Scientist: The target is a DUF1934 domain-containing protein from Staphylococcaceae, possibly just one domain of it.

Target sequence: MDKKETMYRINQVVDMNGERKRYEQTVTAEVLERKDRYLRYTEQLDDYEIDVVMRVGDDFIKIQRRGIINMNFHFQQGETTDTFYESPAGKHHFRINTIVLDIGEVAIEIRYELYDHNGKLGDYHYKIRKVG

Starting minibinder: MKRDIDLNSPDGNPGGPQLILDLSVLVVAISREYKKTGDSKELEALKEAIEKNKKKFEKKGYKKAAFLSSELIKEIEEVLS

Co-folded model of the target and the binder:
């Protein structure tokens, strides 16, 4: 059996437009072990559920978020990758530059920069770790 | 500059602050595009979407999420003014 539910603590820090925003949450994720590890969880907001699927490979992470805003992230150590946001305001193209990508069994840490065609938007720090 | 904002909410809505984080990226990016082009259509569409979400937060009693939505709306209005 390679499927189970596990609790994770997620910490995010966003430095953008002269402000730092912090957010911490705890989620219960369905974990599927195949060639890659998949984590799926839902951020409940009544009828605005946000479905998240994280695919953890050996040297990359892909995160798909589906809800009011649809997003697909691709993190690859030392690489610049494409990311698109889909929202009621349209489809917007961003690029991610991954500075740190630490993939462990218990914890994952991602540090990255976000860009659009007008330049750098901000610096981002994402951590997810098993609880308990 | 240099405000340090904790988005965590005591009203028990963990999805609200994440949505606000995601929207803030679009506010910054689309506002910068508007400043360069003068075309306000996307920024106004974003404002309308945030206003609709804010009404839902208010109806459900998610006061922190509604407040944060208002702050994003104010940011857009300042850019449009």
């Amino acid at each position: 059996m390679d499927k189970k539910e596990t609790m994770y603590r997620i910490n995010q820090v966003v430095d953008m437009n002269g402000e730092r925003k912090r957010y911490e949450q705890t989620v219960t994720a369905e974990v599927l072990e195949r060639k890659d590890r998949y984590l799926r969880y839902t951020e409940q907001l009544d009828d605005y559920e946000i479905d998240v699927v994280m695919r953890v490979g050996d040297d990359f992470i892909k995160i798909q978020r589906r809800g009011i805003i649809n997003m697909n992230f691709h993190f690859q150590q030392g690489e610049t990758t494409d990311t698109f946001y889909e929202s009621p305001a349209g489809k917007h193209h961003f690029r991610i530059n991954t500075i740190v990508l630490d993939i462990g069994e218990v914890a994952i840490e991602i540090r990255y920069e976000l860009y659009d065609h007008n330049g750098k938007l901000g610096d981002y720090h994402y951590k997810i770790r098993k609880v308990g | 500059m240099k405000r340090d904002i904790d988005l965590n909410s005591p009203d028990g809505n963990p999805g609200g602050p994440q949505l606000i984080l995601d929207l803030s990226v679009l506010v910054v990016a689309i506002s910068r595009e508007y400043k360069k082009t003068g075309d306000s259509k996307e920024l106004e569409a974003l404002k309308e979407a945030i206003e609709k979400n804010k009404k839902k937060f208010e109806k459900k009693g998610y006061k922190k999420a509604a407040f944060l939505s208002s702050e994003l709306i104010k940011e857009i209005e300042e850019v449009l003014s």

Colleague: All the structures and binding effects here come from computational prediction, not laboratory measurement.

Scientist: Should E42D/A49F be considered a predicted gain in binding over the starting design?

Colleague: Yes, it gains binding in the model. On the binder's second helix, A49 reaches only target P88, whereas phenylalanine also covers I68 and I69, a hydrophobic patch suited to its ring. The shorter D42 keeps the hydrogen bond to target H92 and now rests against it. Either could contribute, and both carry forward in the reference, our best design so far.

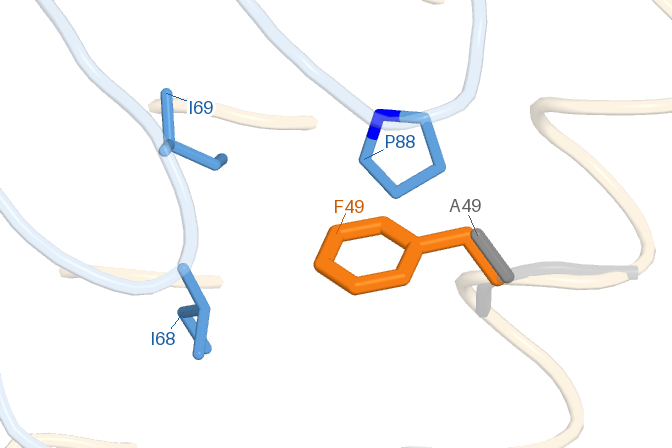
A49F beside target I68, I69 and P88, with the old side chain gray, the new one orange and target residues blue. Dashes in these pictures mark polar contacts in a single prediction; the text counts only contacts that most of the models share.

Scientist: Is R3Y/L26V a predicted improvement over the reference?

Colleague: No, it's a predicted step backward. R3, on the binder's strand, forms a salt bridge with target E19 that tyrosine cannot make, and a backbone hydrogen bond to target G18 also goes. On the first helix, the shorter V26 keeps target Y85 but trades F94 for H92. Either change could be responsible.

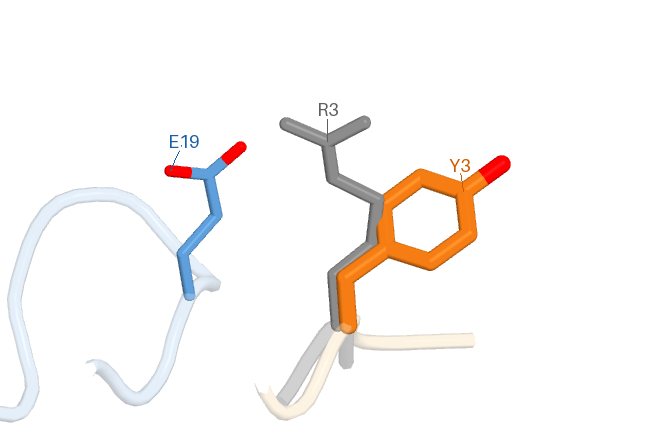
R3Y with target E19.

Scientist: Would you tell me whether D6N/L7V is predicted to improve on the reference?

Colleague: No, the two are roughly equal. Binder position 6 only grazes target R22 with either residue. In the adjoining loop, V7 stops packing against R22 but retains the backbone hydrogen bond to it, along with contact with target K21 and Y23. Preserving the backbone pairing may be what matters here. The reference stays.

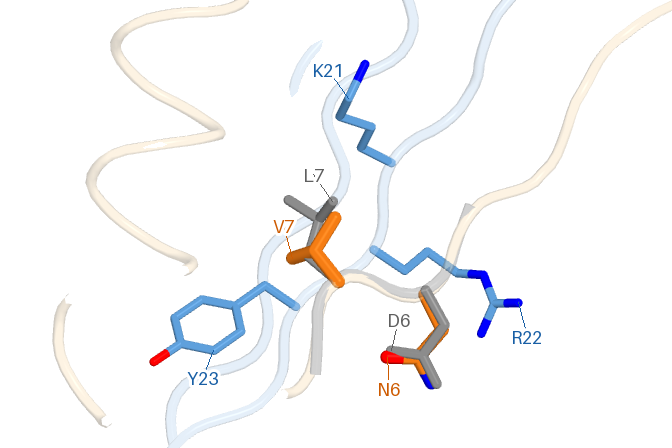
L7V and D6N with target K21, R22 and Y23.

Scientist: Say whether A29Q/K56H raises predicted binding.

Colleague: It doesn't; it lowers it. The binder's small A29 sits against target F94 and L121. Glutamine keeps those, reaches D116 and hydrogen-bonds to H92, while binder D42 loses its hold on that histidine. On the second helix, K56 only brushes target D47, whereas H56 hydrogen-bonds to D46. The new bonds may not repay displacing D42 and putting a polar group beside hydrophobic residues.

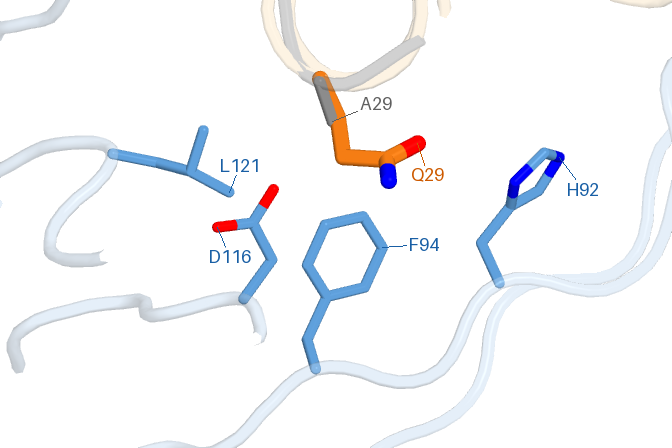
A29Q among target H92, F94, D116 and L121.

Scientist: After L26M/A29F, how well is this binder expected to bind?

Colleague: Probably less well than before. Binder F29 adds target Y85, H92 and D116 to alanine's partners. But M26 gives up leucine's contact with target F94, shifting toward I69 and S87, and binder L23 loses I69. My inference is that the ring crowds its neighbors, though the methionine could be a problem itself.

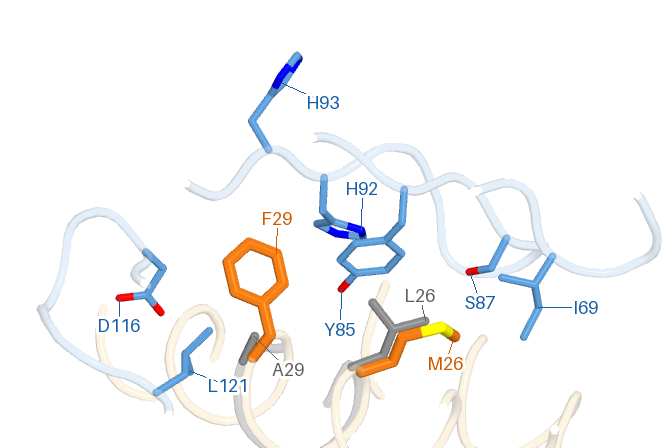
A29F and L26M with target residues including I69, Y85, H92 and L121.

Scientist: Does L26R/K36R count as a gain-of-binding variant in the predictions?

Colleague: No, it loses a great deal of predicted binding. Binder R26 hydrogen-bonds to target S87 and the G90 backbone, but abandons F94 and brings a charge into leucine's hydrophobic site. Farther along the helix, R36 leans on target H117 and loses lysine's hydrogen bond to N118. All the replacements tried at 26 lose F94, suggesting leucine fits best, though none comes alone.

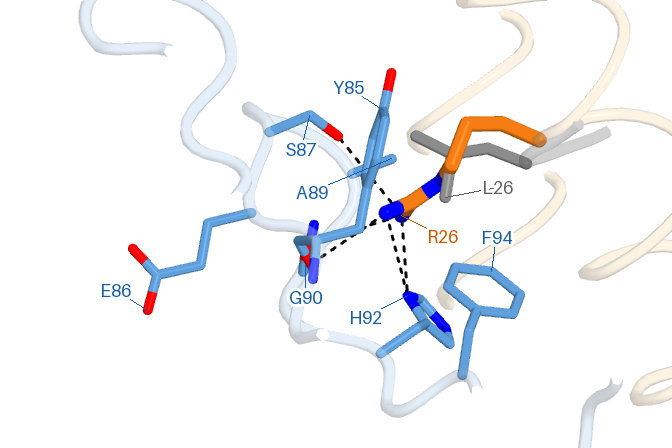
L26R with target residues including Y85, S87, G90 and F94.

Scientist: Is Q18R/R32Y/F49H expected to improve on the reference?

Colleague: No, it's a large step backward in the model. On the first helix, Q18 hydrogen-bonds to target Q12; arginine loses that bond and puts its positive charge near target R65. Y32 forfeits arginine's salt bridge to target D116 and its hydrogen bonds to the G119 and K120 backbone. H49 keeps target P88 but leaves I68 and I69. Any of these could hurt.

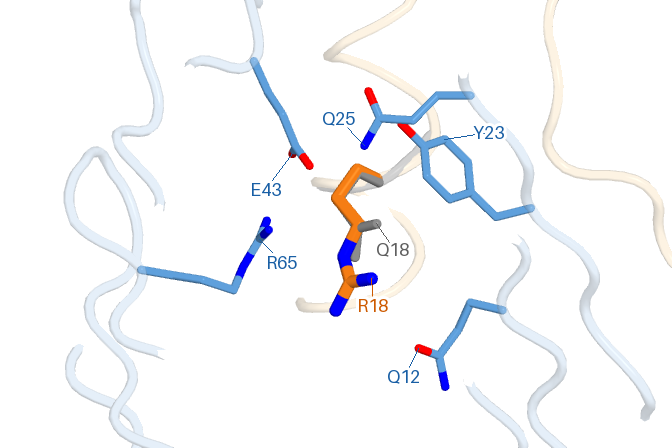
Q18R with target Q12, Y23, Q25, E43 and R65.

Scientist: Could you tell me whether L7F/Q18F/D42E is predicted to be an improvement?

Colleague: No, it's a big step backward. Binder F18 lies against target Q12, E43 and R65, polar surroundings where it cannot supply glutamine's hydrogen bond. F7 keeps its backbone bond to target R22 but no longer packs there, and E42 keeps only the hydrogen bond to target H92. I suspect position 18 most, since V7 gives up the same packing without an evident cost.

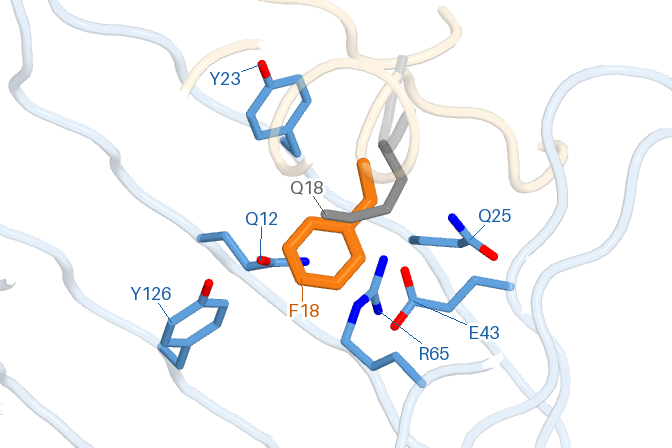
Q18F with target residues including Q12, Y23, E43 and R65.

Scientist: Say whether E33Y/E75Y raises binding in the model.

Colleague: It doesn't; predicted binding is flat. Binder E33 rests against target H117, whereas tyrosine merely skims N118. Position 75, on the third helix, hardly meets target N17 before or after. These rings apparently find little to cover at the interface's edge, and the reference is unchanged.

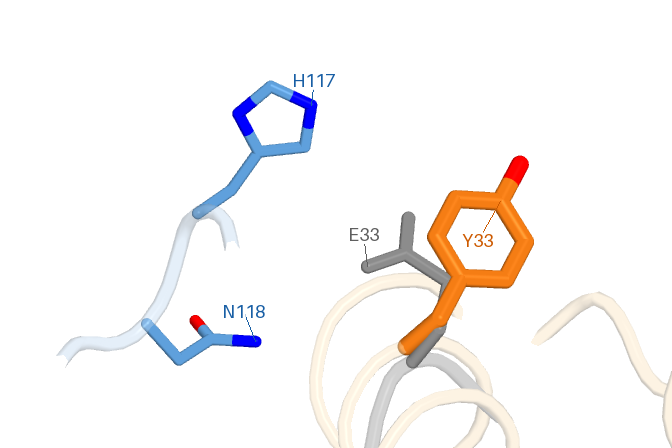
E33Y near target H117 and N118.

Scientist: After L19Y/I30Y, what binding should we expect?

Colleague: Probably weaker than before. Both sit on the first helix. Y19 keeps target I68 but exchanges I69 for L45, while Y30 contacts target H92 just as isoleucine does. Meanwhile binder R32 loses its salt bridge to D116 and its bond to the G119 backbone, and A29 leaves target L121. The bulkier rings may nudge the helix out of position.

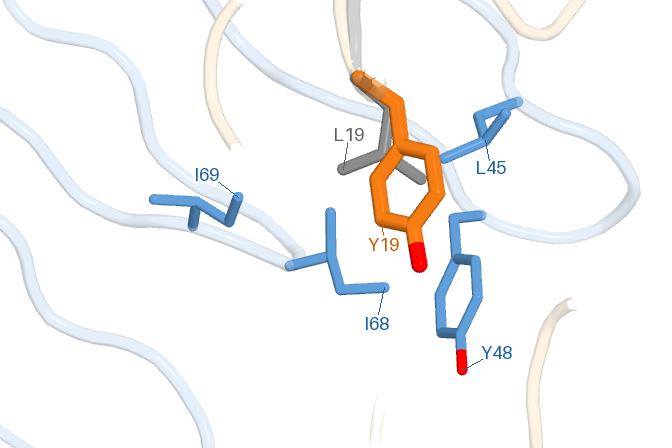
L19Y with target L45, Y48, I68 and I69.

Scientist: Should D22A/V25T be considered a predicted gain?

Colleague: No, modelled binding is neutral. In the middle of the first helix, A22 keeps contact with target M71 but loses aspartate's salt bridge to R65. Threonine, shaped like valine but carrying a hydroxyl, stays against target Y85 and swaps M16 and F94 for a hydrogen bond to Y124. Gains and losses may cancel, and neither replacement is kept.

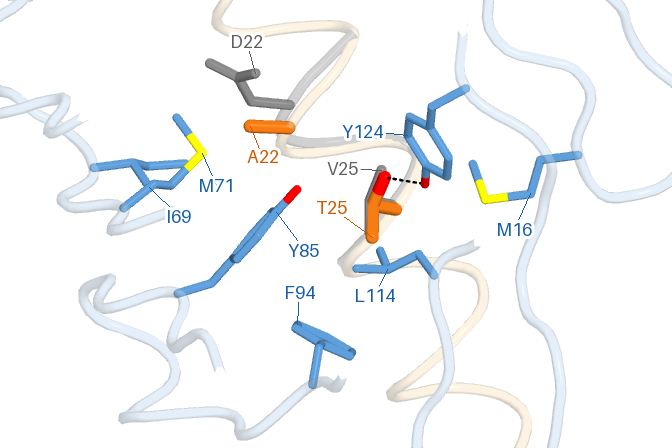
V25T and D22A with target residues including M16, M71, Y85 and Y124.

Scientist: Is D22N/V25T/E33G a predicted improvement over the reference?

Colleague: Yes, the model shows an improvement, and this candidate becomes the reference. Binder T25 makes the same trade for target Y124. N22 stays against target M71 without the R65 salt bridge, and G33 gives up target H117. Elsewhere, binder K56 gains a hydrogen bond to target Y48, and F57 meets L45. The previous candidate also has T25, so the difference lies with N22, G33 or the combination; their own contacts don't explain it.

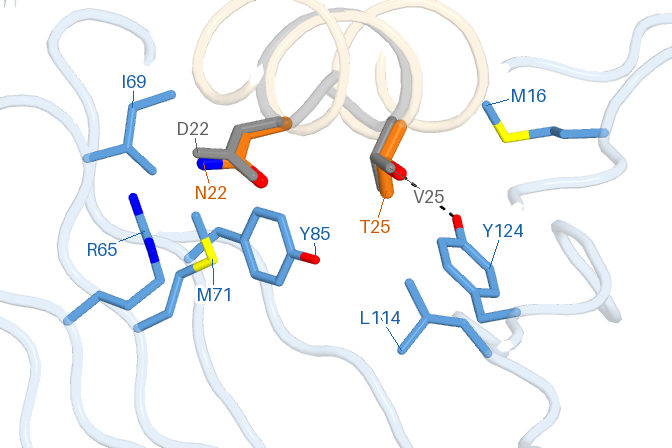
V25T and D22N with target residues including R65, M71, Y85 and Y124.

Scientist: Would you let me know whether G15A/P17A/G33E is predicted to improve on this new reference?

Colleague: No, they're roughly equal. In the loop before the first helix, alanine's methyl reaches target L45, which G15 scarcely touches. Binder A17 sits against target Y23 as proline does, and the restored E33 only grazes target H92, H117 and N118. These seem to be tolerant positions, and the reference stands.

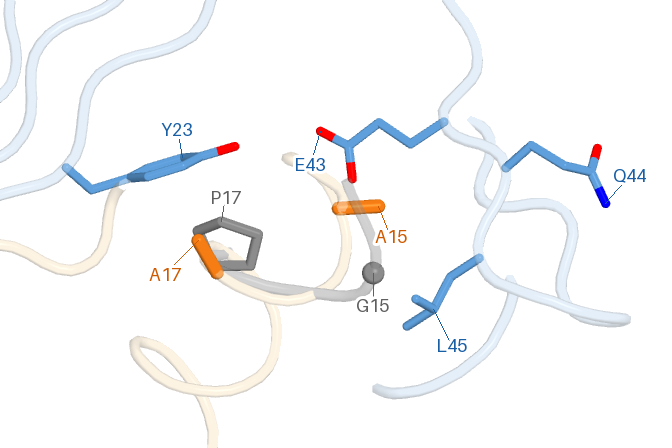
G15A and P17A near target Y23, E43, Q44 and L45, with the old binder overlaid on the new pose.

Scientist: Say whether G15A/G33E raises predicted binding.

Colleague: It doesn't; it stays flat. Binder A15 again meets target L45, and E33 now hydrogen-bonds to target N118, while binder K2 loses its packing against target E19 and R20. This candidate differs from the previous one only at 17, so proline and alanine look interchangeable there. It also suggests that G33 isn't essential, unless A15 compensates.

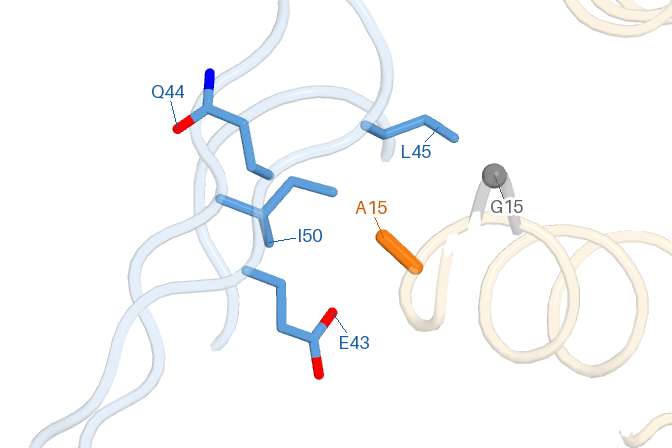
G15A near target E43, Q44, L45 and I50, with the old binder overlaid on the new pose.

Scientist: After Q18V/A29V, how well is the binder predicted to bind?

Colleague: Probably far less well than before. Binder V18 touches target Y23 and E43, but loses the Q12 hydrogen bond and contact with R65. V29 meets the same target F94 and L121 as alanine, while binder T25 slips off target Y85. The missing glutamine is a likely cause, though the extra bulk at 29 may contribute.

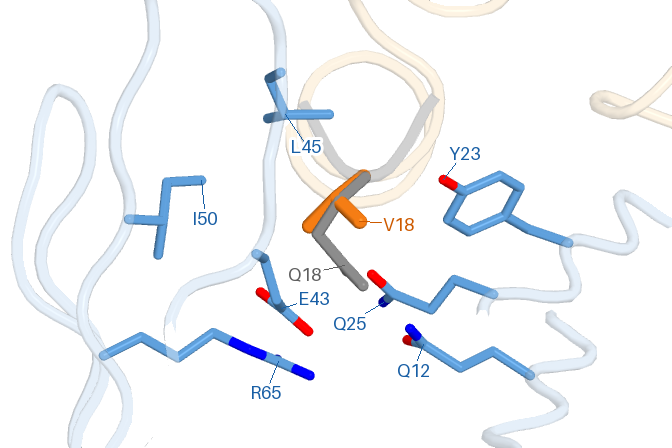
Q18V with target residues including Q12, Y23, E43 and R65.

Scientist: Should N8W/Q18D be considered a gain-of-binding variant in the model?

Colleague: No, predicted binding falls sharply. Binder N8 lies along target Y23 and E24 and hydrogen-bonds to the E24 backbone; tryptophan makes only glancing contact. D18 stays beside target R65, but forms no salt bridge and loses the Q12 bond, perhaps because it is too short. That bond disappears with every replacement at 18, although each has company.

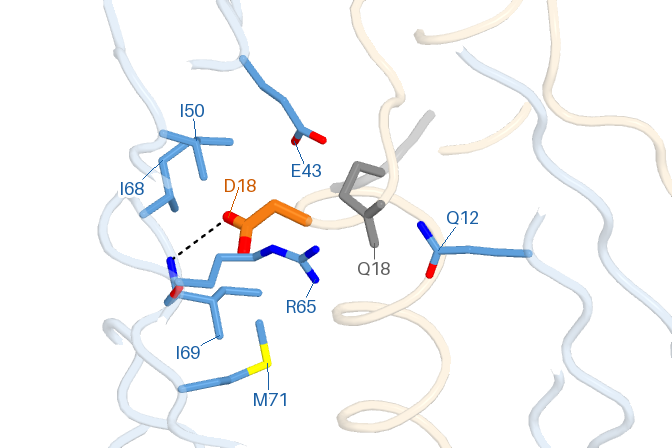
Q18D with target residues including Q12, E43 and R65.

Scientist: Which design comes out best overall?

Colleague: The one carrying D22N/V25T/E33G/E42D/A49F. It is predicted to bind better than the starting design, with a confidently modelled interface.

Its sequence: MKRDIDLNSPDGNPGGPQLILNLSTLVVAISRGYKKTGDSKDLEALKEFIEKNKKKFEKKGYKKAAFLSSELIKEIEEVLS

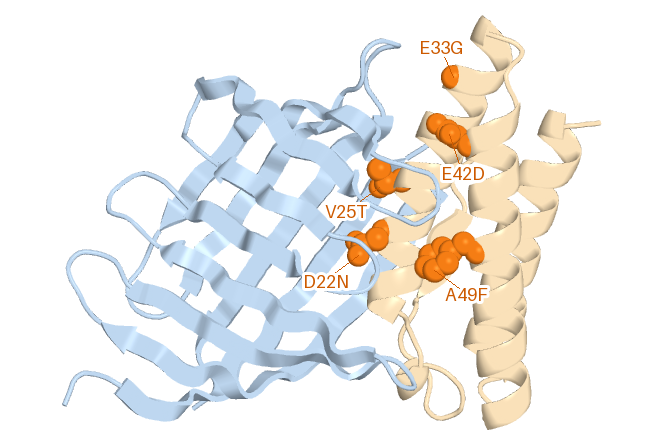
The final complex, with the target pale blue, the binder pale orange and side chains that differ from the start as orange spheres.

Scientist: What does this target want from a binder?

Colleague: The predictions favor a strand paired with the backbone of target G18, R20 and R22, with binder R3 facing E19 and N8 bonding to E24. On the first helix, they favor glutamine at 18 for target Q12, leucine at 19 and 26 for hydrophobic packing, a small alanine at 29, and arginine at 32 for target D116 and the nearby backbone. The best combination also has a neutral N22, a T25 hydroxyl for target Y124, D42 beside target H92, and an aromatic F49 over target I68 and P88.

Binder positions 6, 15, 17, 33 and 75 look more forgiving. The predictions argue against losing glutamine at 18, placing a charge at 26, or adding bulk at 29 or the 19 and 30 pair, even when new contacts appear. Because the replacements come in groups, these preferences for individual positions remain inferences.